The target is a putative crossover junction endodeoxyribonuclease from a prokaryotic dsDNA virus.

Target sequence: MSKVLRIDCPVVVLIPRKTKEPKKFRVNLNYTNNAHYLEYNKAKKLFKDMVEQILKDTGQDHIKFTKPVDVTAKLYKQSRRRSDKHNFIAANTKFLYDALTELGVLIDDNDDYVKMEVLHETEVDKDNPRVSYVFTERDEV

Starting minibinder, 66 residues: SVMDGFTEEELREAERYQRAIREAAAEYRSRVESSEESDRAFREVNKAHIDFFMFLIRVMEKKAAQ

A model of the two together, with the target as the first chain:
Amino acid sequence: MSKVLRIDCPVVVLIPRKTKEPKKFRVNLNYTNNAHYLEYNKAKKLFKDMVEQILKDTGQDHIKFTKPVDVTAKLYKQSRRRSDKHNFIAANTKFLYDALTELGVLIDDNDDYVKMEVLHETEVDKDNPRVSYVFTERDEV
Amino acid sequence: SVMDGFTEEELREAERYQRAIREAAAEYRSRVESSEESDRAFREVNKAHIDFFMFLIRVMEKKAAQ
């Protein structure tokens, strides 16, 4: 039986800081019309804690992938305002993959263990903006 | 703790979010049938956790701006 893990995450956007070091980022969490800014590392830790608790409360904390996975992601925006789907999902995916690897759910997030990544058509859900993920363990050949 | 330095009002509001999580989790655990009702209860647990996370972020950003 192939293992499947499902999780929804808040929408996370990385915003470059205006510095001489352009690789520094602030996190903007666009959950509602209000924008929230936080330090990258603090945001990552809170995000990991949230992921761990979601997995426990949904009965998914026993899932450990021992084979490569395929991942689907779908963005639910708070409004129809144009946005860069790639930037939203890339930031969320990095936070989530880091969290799942640290929790032992994924072995690693490189090309050997995350094989296919599919981005679904974007949708609007004003009352529950989120990125919905499904991880499906591949069968061995 | 992430809630170190929260005011009494912020701690009371945190308890409301945490209660919402516990209630959603209890509802999810009580479901034994129907994939539609189970799926809805699953989404509500996940949403309650997202809401608490967003609350924590808002409080932490507010304190960093002080």

Every structure and binding outcome here is a computed prediction, and none has been measured.

Q: Is Y28A an edit I'd regret ordering, as far as binding goes?

A: Probably; predicted binding gets far worse. Y28, on the binder's first helix, rests against target T58, whereas alanine keeps no steady contact. The binder shifts, its N46 and K47 leaving target I54 and N128 while its V2 meets target L14, P16 and P22. The ring may help set the docking angle. The starting design remains the template, the best design so far, on which each round builds.

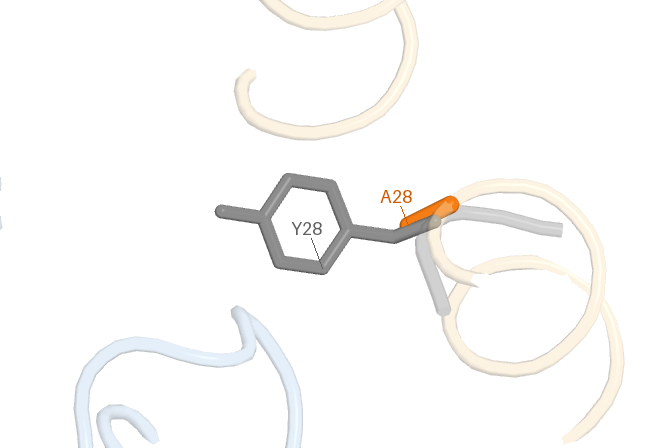
Y28A with the designs overlaid and no target residue near enough to draw; close-ups show old side chains in gray, new ones in orange and target residues in blue. Here and below, any dashes link polar atoms that lie close in one sampled model; the text goes by what most predictions agree on, which may be fewer bonds.

Q: Is complex formation favored or disfavored by I21F with F53R?

A: Strongly disfavored, in the prediction. Binder I21, on the first helix, only grazes target D57, but F53, on the second, sits among target P10, L29, L46, F47 and M50. The variant cannot be placed reliably. Burying a charge in that greasy patch is the likely cost, though the edits are not separated.

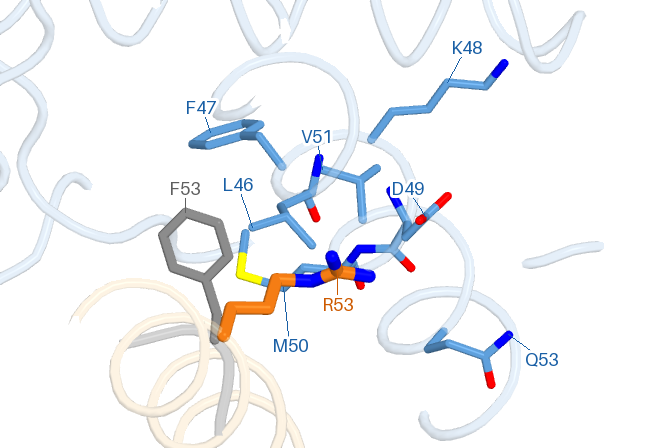
F53R overlaid on the earlier pose, with target L46, F47 and M50.

Q: Does F42I with E61R hurt binding?

A: Yes, it hurts predicted binding badly. Toward opposite ends of the binder's second helix, F42 lies against target R6, T58 and Q60, and E61 hydrogen-bonds to target H36 and the backbone of Y37. No dependable complex emerges afterwards. Isoleucine lacks the broad ring, and arginine cannot accept hydrogen bonds as glutamate does, so either could be responsible.

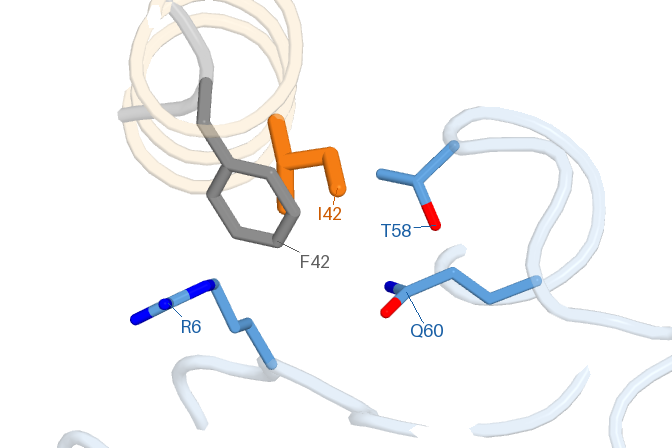
F42I beside target R6, T58 and Q60.

Q: Is the I50N variant worse at binding than the template?

A: Yes, it is modelled as far worse. I50, midway along the binder's second helix, covers target D8, C9 and P10. Asparagine instead hydrogen-bonds to target N128, the pose moves, and binder N46 loses its bond to the backbone of target D8. The new polar contact seems a poor trade for nonpolar packing.

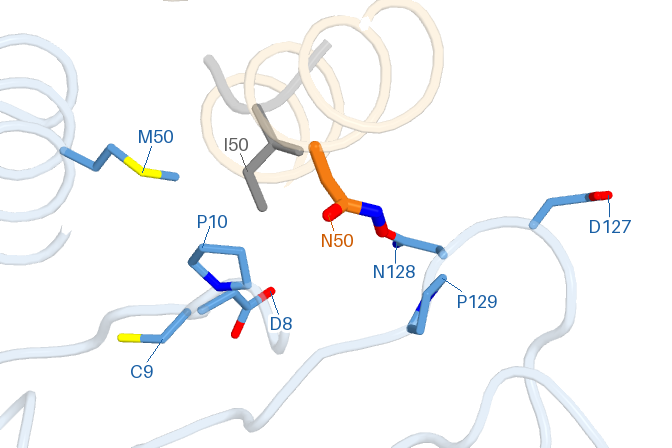
I50N with target D8, C9, P10 and N128.

Q: Would I regret ordering R43I?

A: Probably; computed binding falls sharply. R43, on the binder's second helix, sits near target R6, so removing a like charge sounds helpful. Yet with isoleucine the binder finds no convincing placement. The contacts do not explain this result.

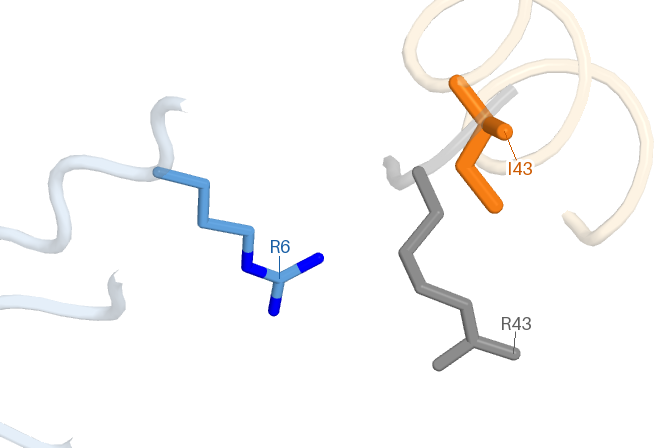
R43I next to target R6.

Q: Do N46D and E61D together favor or disfavor the complex?

A: They are predicted to disfavor it heavily. N46, on the binder's second helix, hydrogen-bonds to the backbone of target D8 and touches target I54, while binder E61 holds target H36 and Y37. The variant's position is unresolved. Aspartate at 46 may be repelled by target D8, and at 61 it may fall short of its partners.

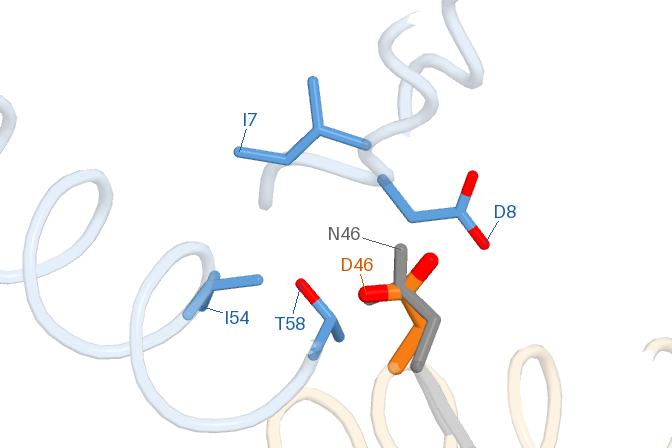
N46D among target I7, D8, I54 and T58.

Q: Does pairing F42Y with N46D harm binding?

A: Yes, the expected harm is large. Binder position 42 gains a hydroxyl near target R6, and position 46 again puts an acid beside target D8, leaving no trustworthy pose. Suspicion falls on N46D, shared with the previous round, but neither round tests it alone.

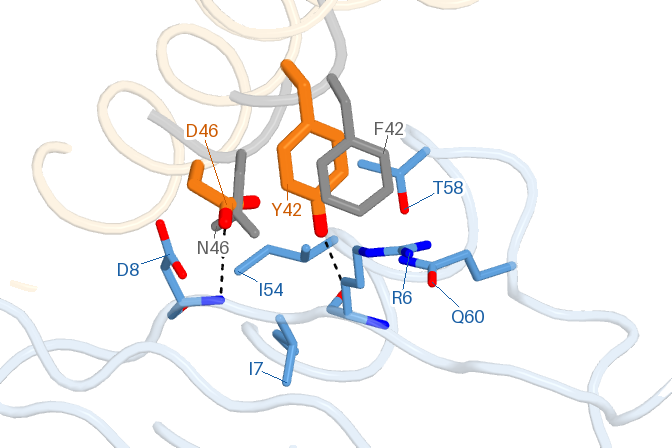
F42Y and N46D with target R6, D8, I54 and T58.

Q: Does the I57V variant bind worse than the template?

A: No, their predictions are comparable. I57, late in the binder's second helix, touches target L29, H36, L38 and L46. Valine, a carbon shorter, gives up only target L46, which suggests that a smaller branched hydrophobe suffices here. The edit is not carried forward.

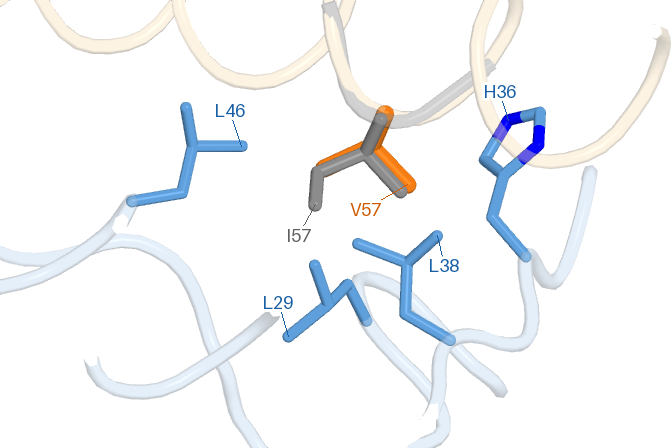
I57V facing target L29, H36, L38 and L46.

Q: Would I be sorry to have ordered Y28L?

A: Probably; modelled binding is much weaker. Leucine still reaches target T58 from the first helix, yet the binder slides much as it does with alanine, and its I50 also leaves target D8. Merely touching target T58 is apparently not enough; tyrosine's size or shape may matter.

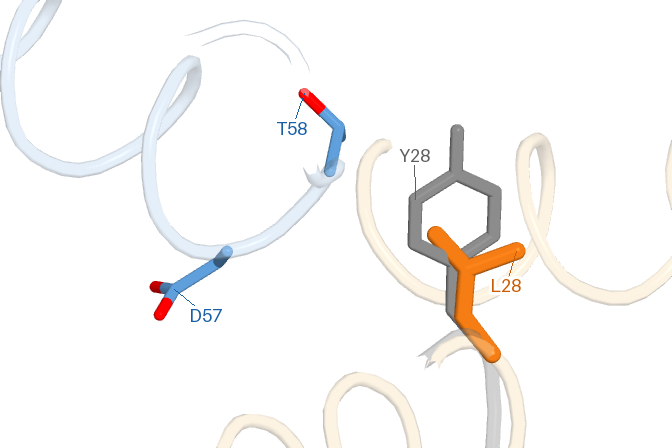
Y28L with the designs overlaid, near target D57 and T58.

Q: Is complex formation favored or disfavored by F42Y with V45I?

A: Greatly disfavored, as computed. Binder Y42 keeps target R6 and T58, loses Q60, and adds hydrogen bonds to the backbone of target R6 and I7. One helical turn along, I45 meets target D57 and T58 just as valine does, while binder I57 loses target H36. These modest changes do not account for so large a drop, and added hydrogen bonds clearly guarantee nothing.

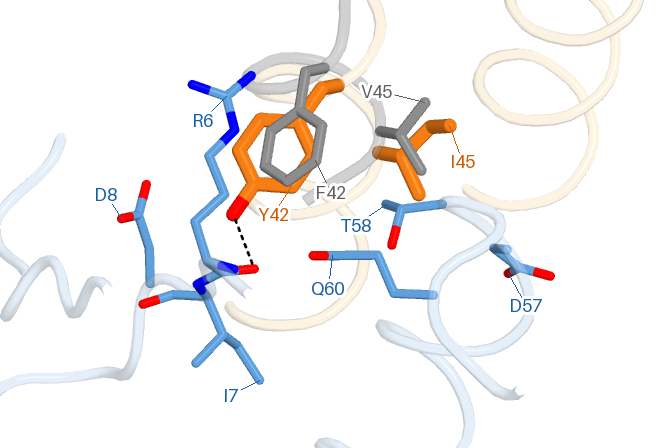
F42Y and V45I with target R6, I7, D57 and T58.

Q: Does F53W hurt binding?

A: No, predicted binding is essentially unchanged. Tryptophan keeps phenylalanine's hydrophobic partners and adds target V12. Nearby, binder M54 trades target L29 for P10, and binder H49 and I57 lose some packing. The patch seems to accept a larger ring, with gains and losses cancelling. The template keeps F53.

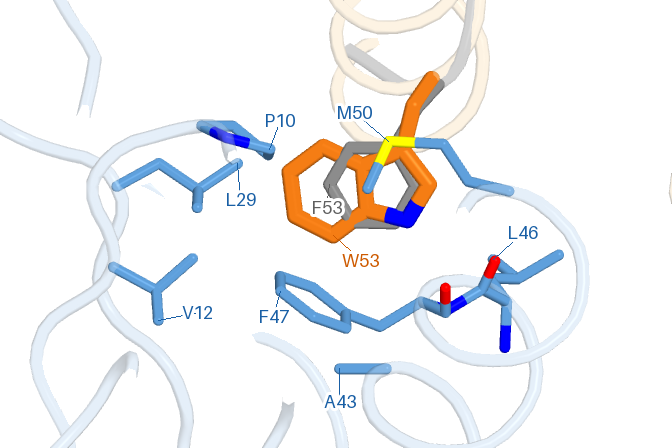
F53W among target P10, V12, L29, L46, F47 and M50.

Q: Is the variant with F53I and E61Q a poorer binder than the template?

A: Yes, it is predicted to be far poorer. Isoleucine retains only target P10 and M50 from the hydrophobic patch. Glutamine loses the bonds to target H36 and Y37, just brushing target K24, and the binder changes position. Being nonpolar may not suffice at 53, although the lost glutamate could equally be to blame.

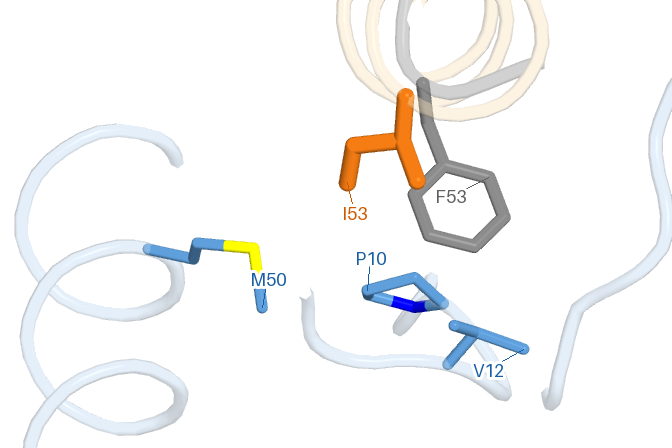
F53I with the designs overlaid, beside target P10, V12 and M50.

Q: Are A25V and V45L together something I'd regret ordering?

A: No, they improve predicted binding. Binder position 25, on the first helix, still touches target D57, and position 45, on the second, still touches target D57 and T58. Slightly larger aliphatic groups may fill this space more snugly, even though binder F42 loses target Q60 and binder I57 loses target L38. Neither edit can be credited alone, and both enter the new template.

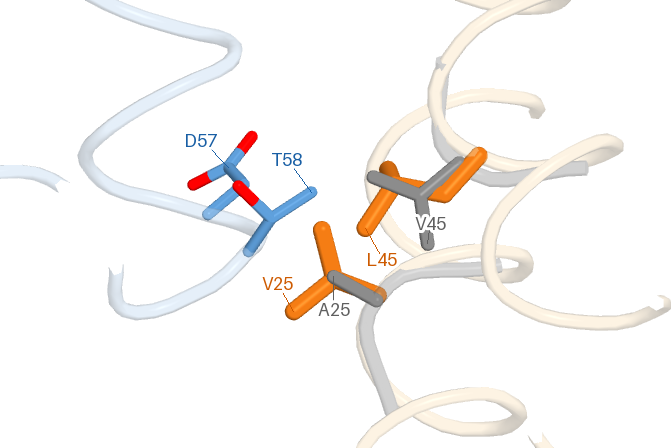
A25V and V45L against target D57 and T58.

Q: On this template, does R43I favor or disfavor complex formation?

A: It favors it, according to the prediction. The like-charge pairing with target R6 disappears, and isoleucine only skims target R6, D8 and N128, while binder N46 loses target I54. Relief of repulsion is plausible but cannot be the whole story, since the same edit fares far worse on the starting design. Its benefit evidently depends on V25, L45 or both. R43I joins the template.

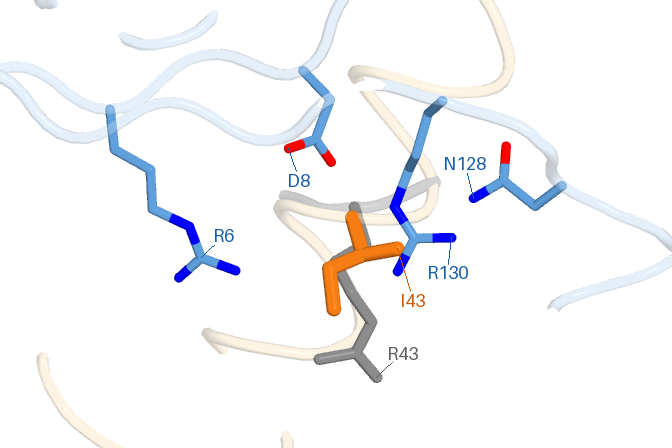
R43I with target R6, D8, N128 and R130.

Q: Does F53K damage binding?

A: Yes, the computed damage is severe. The binder's ring among target P10, L29, L46, F47 and M50 gives way to a flexible, charged chain, and no credible complex results. As with arginine, the likely trouble is a charge in nonpolar surroundings, and this time the edit stands alone.

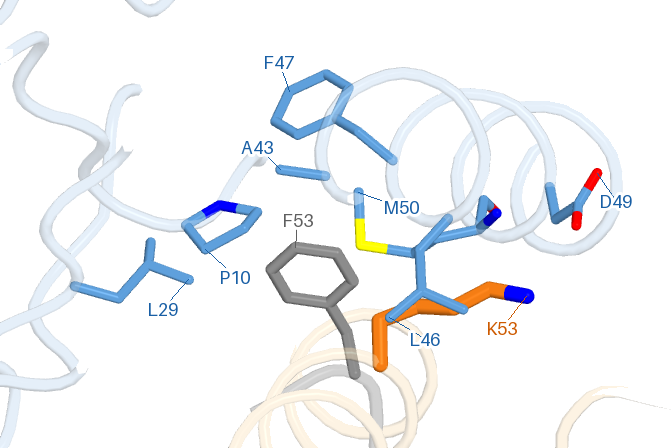
F53K overlaid on the earlier pose, with target P10, L29, L46, F47 and M50.

Q: Is the F42N variant worse at binding than the template?

A: Yes, it is expected to be much worse. Binder F42 spans target R6 and T58, and with asparagine the docking becomes uncertain. A small polar amide probably cannot replace the flat surface that a ring offers those side chains.

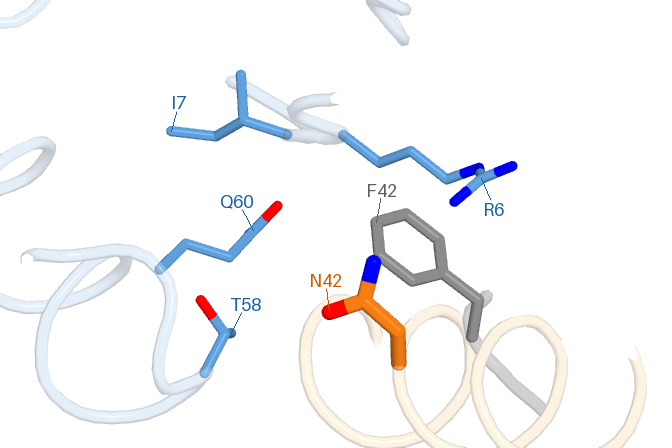
F42N near target R6, I7, T58 and Q60.

Q: Would I regret an order for I43V with L45F?

A: Probably; predicted binding drops steeply. Binder I43 makes only glancing contact around target R6, while L45 fits against target D57 and T58. The variant has no well-defined placement. Phenylalanine may be too bulky there, but position 43 has proved sensitive too, so the cause stays open.

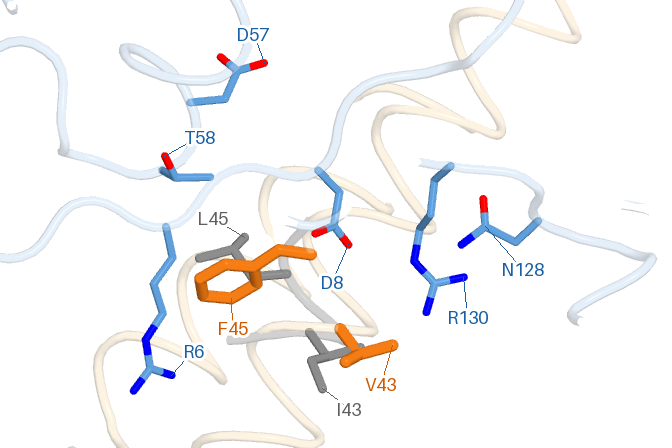
I43V and L45F with target R6, D8, D57 and T58.

Q: Is the complex favored or disfavored by Y28I with I50M?

A: Strongly disfavored, as modelled. The binder loses both its tyrosine against target T58 and its branched side chain over target D8, C9 and P10, and cannot be docked with any certainty. This agrees with the earlier edits at both positions, though each edit's share is unknown.

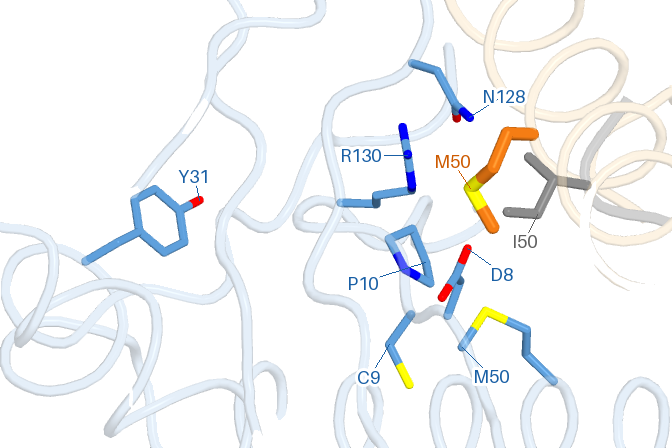
I50M beside target D8, C9 and P10.

The best design overall carries A25V, R43I and V45L. It is predicted to bind far better than the start, with a confidently modelled interface.

Final sequence: SVMDGFTEEELREAERYQRAIREAVAEYRSRVESSEESDRAFIELNKAHIDFFMFLIRVMEKKAAQ

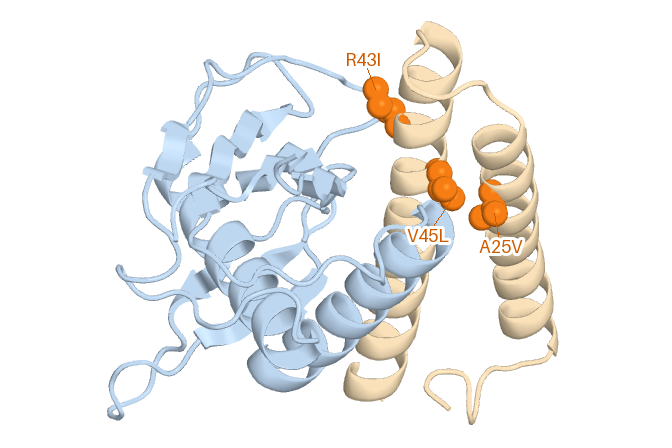
The final complex, with the target pale blue, the binder pale orange and the side chains from A25V, R43I and V45L as orange spheres.

What does this target want from a binder? The predictions favor an interface carried mainly by the second helix, with an aromatic ring at binder position 53 in the patch of target P10, L29, L46, F47 and M50. Around it they favor isoleucine at 50 and accept isoleucine or valine at 57. Near target D57 and T58, they favor binder Y28 and F42, plus the moderately sized pair V25 and L45. Isoleucine at 43 helps with that pair present and hurts without it. Binder N46 and E61 supply hydrogen bonds, to target D8 and to target H36 and Y37 respectively, and look worth keeping, although each is only ever changed alongside another edit.

The predictions argue against charge at binder position 53, small polar side chains at 42 or 50, and removing the ring at 28. Less certainly, they also discourage an acid at 46 and a bulky ring at 45.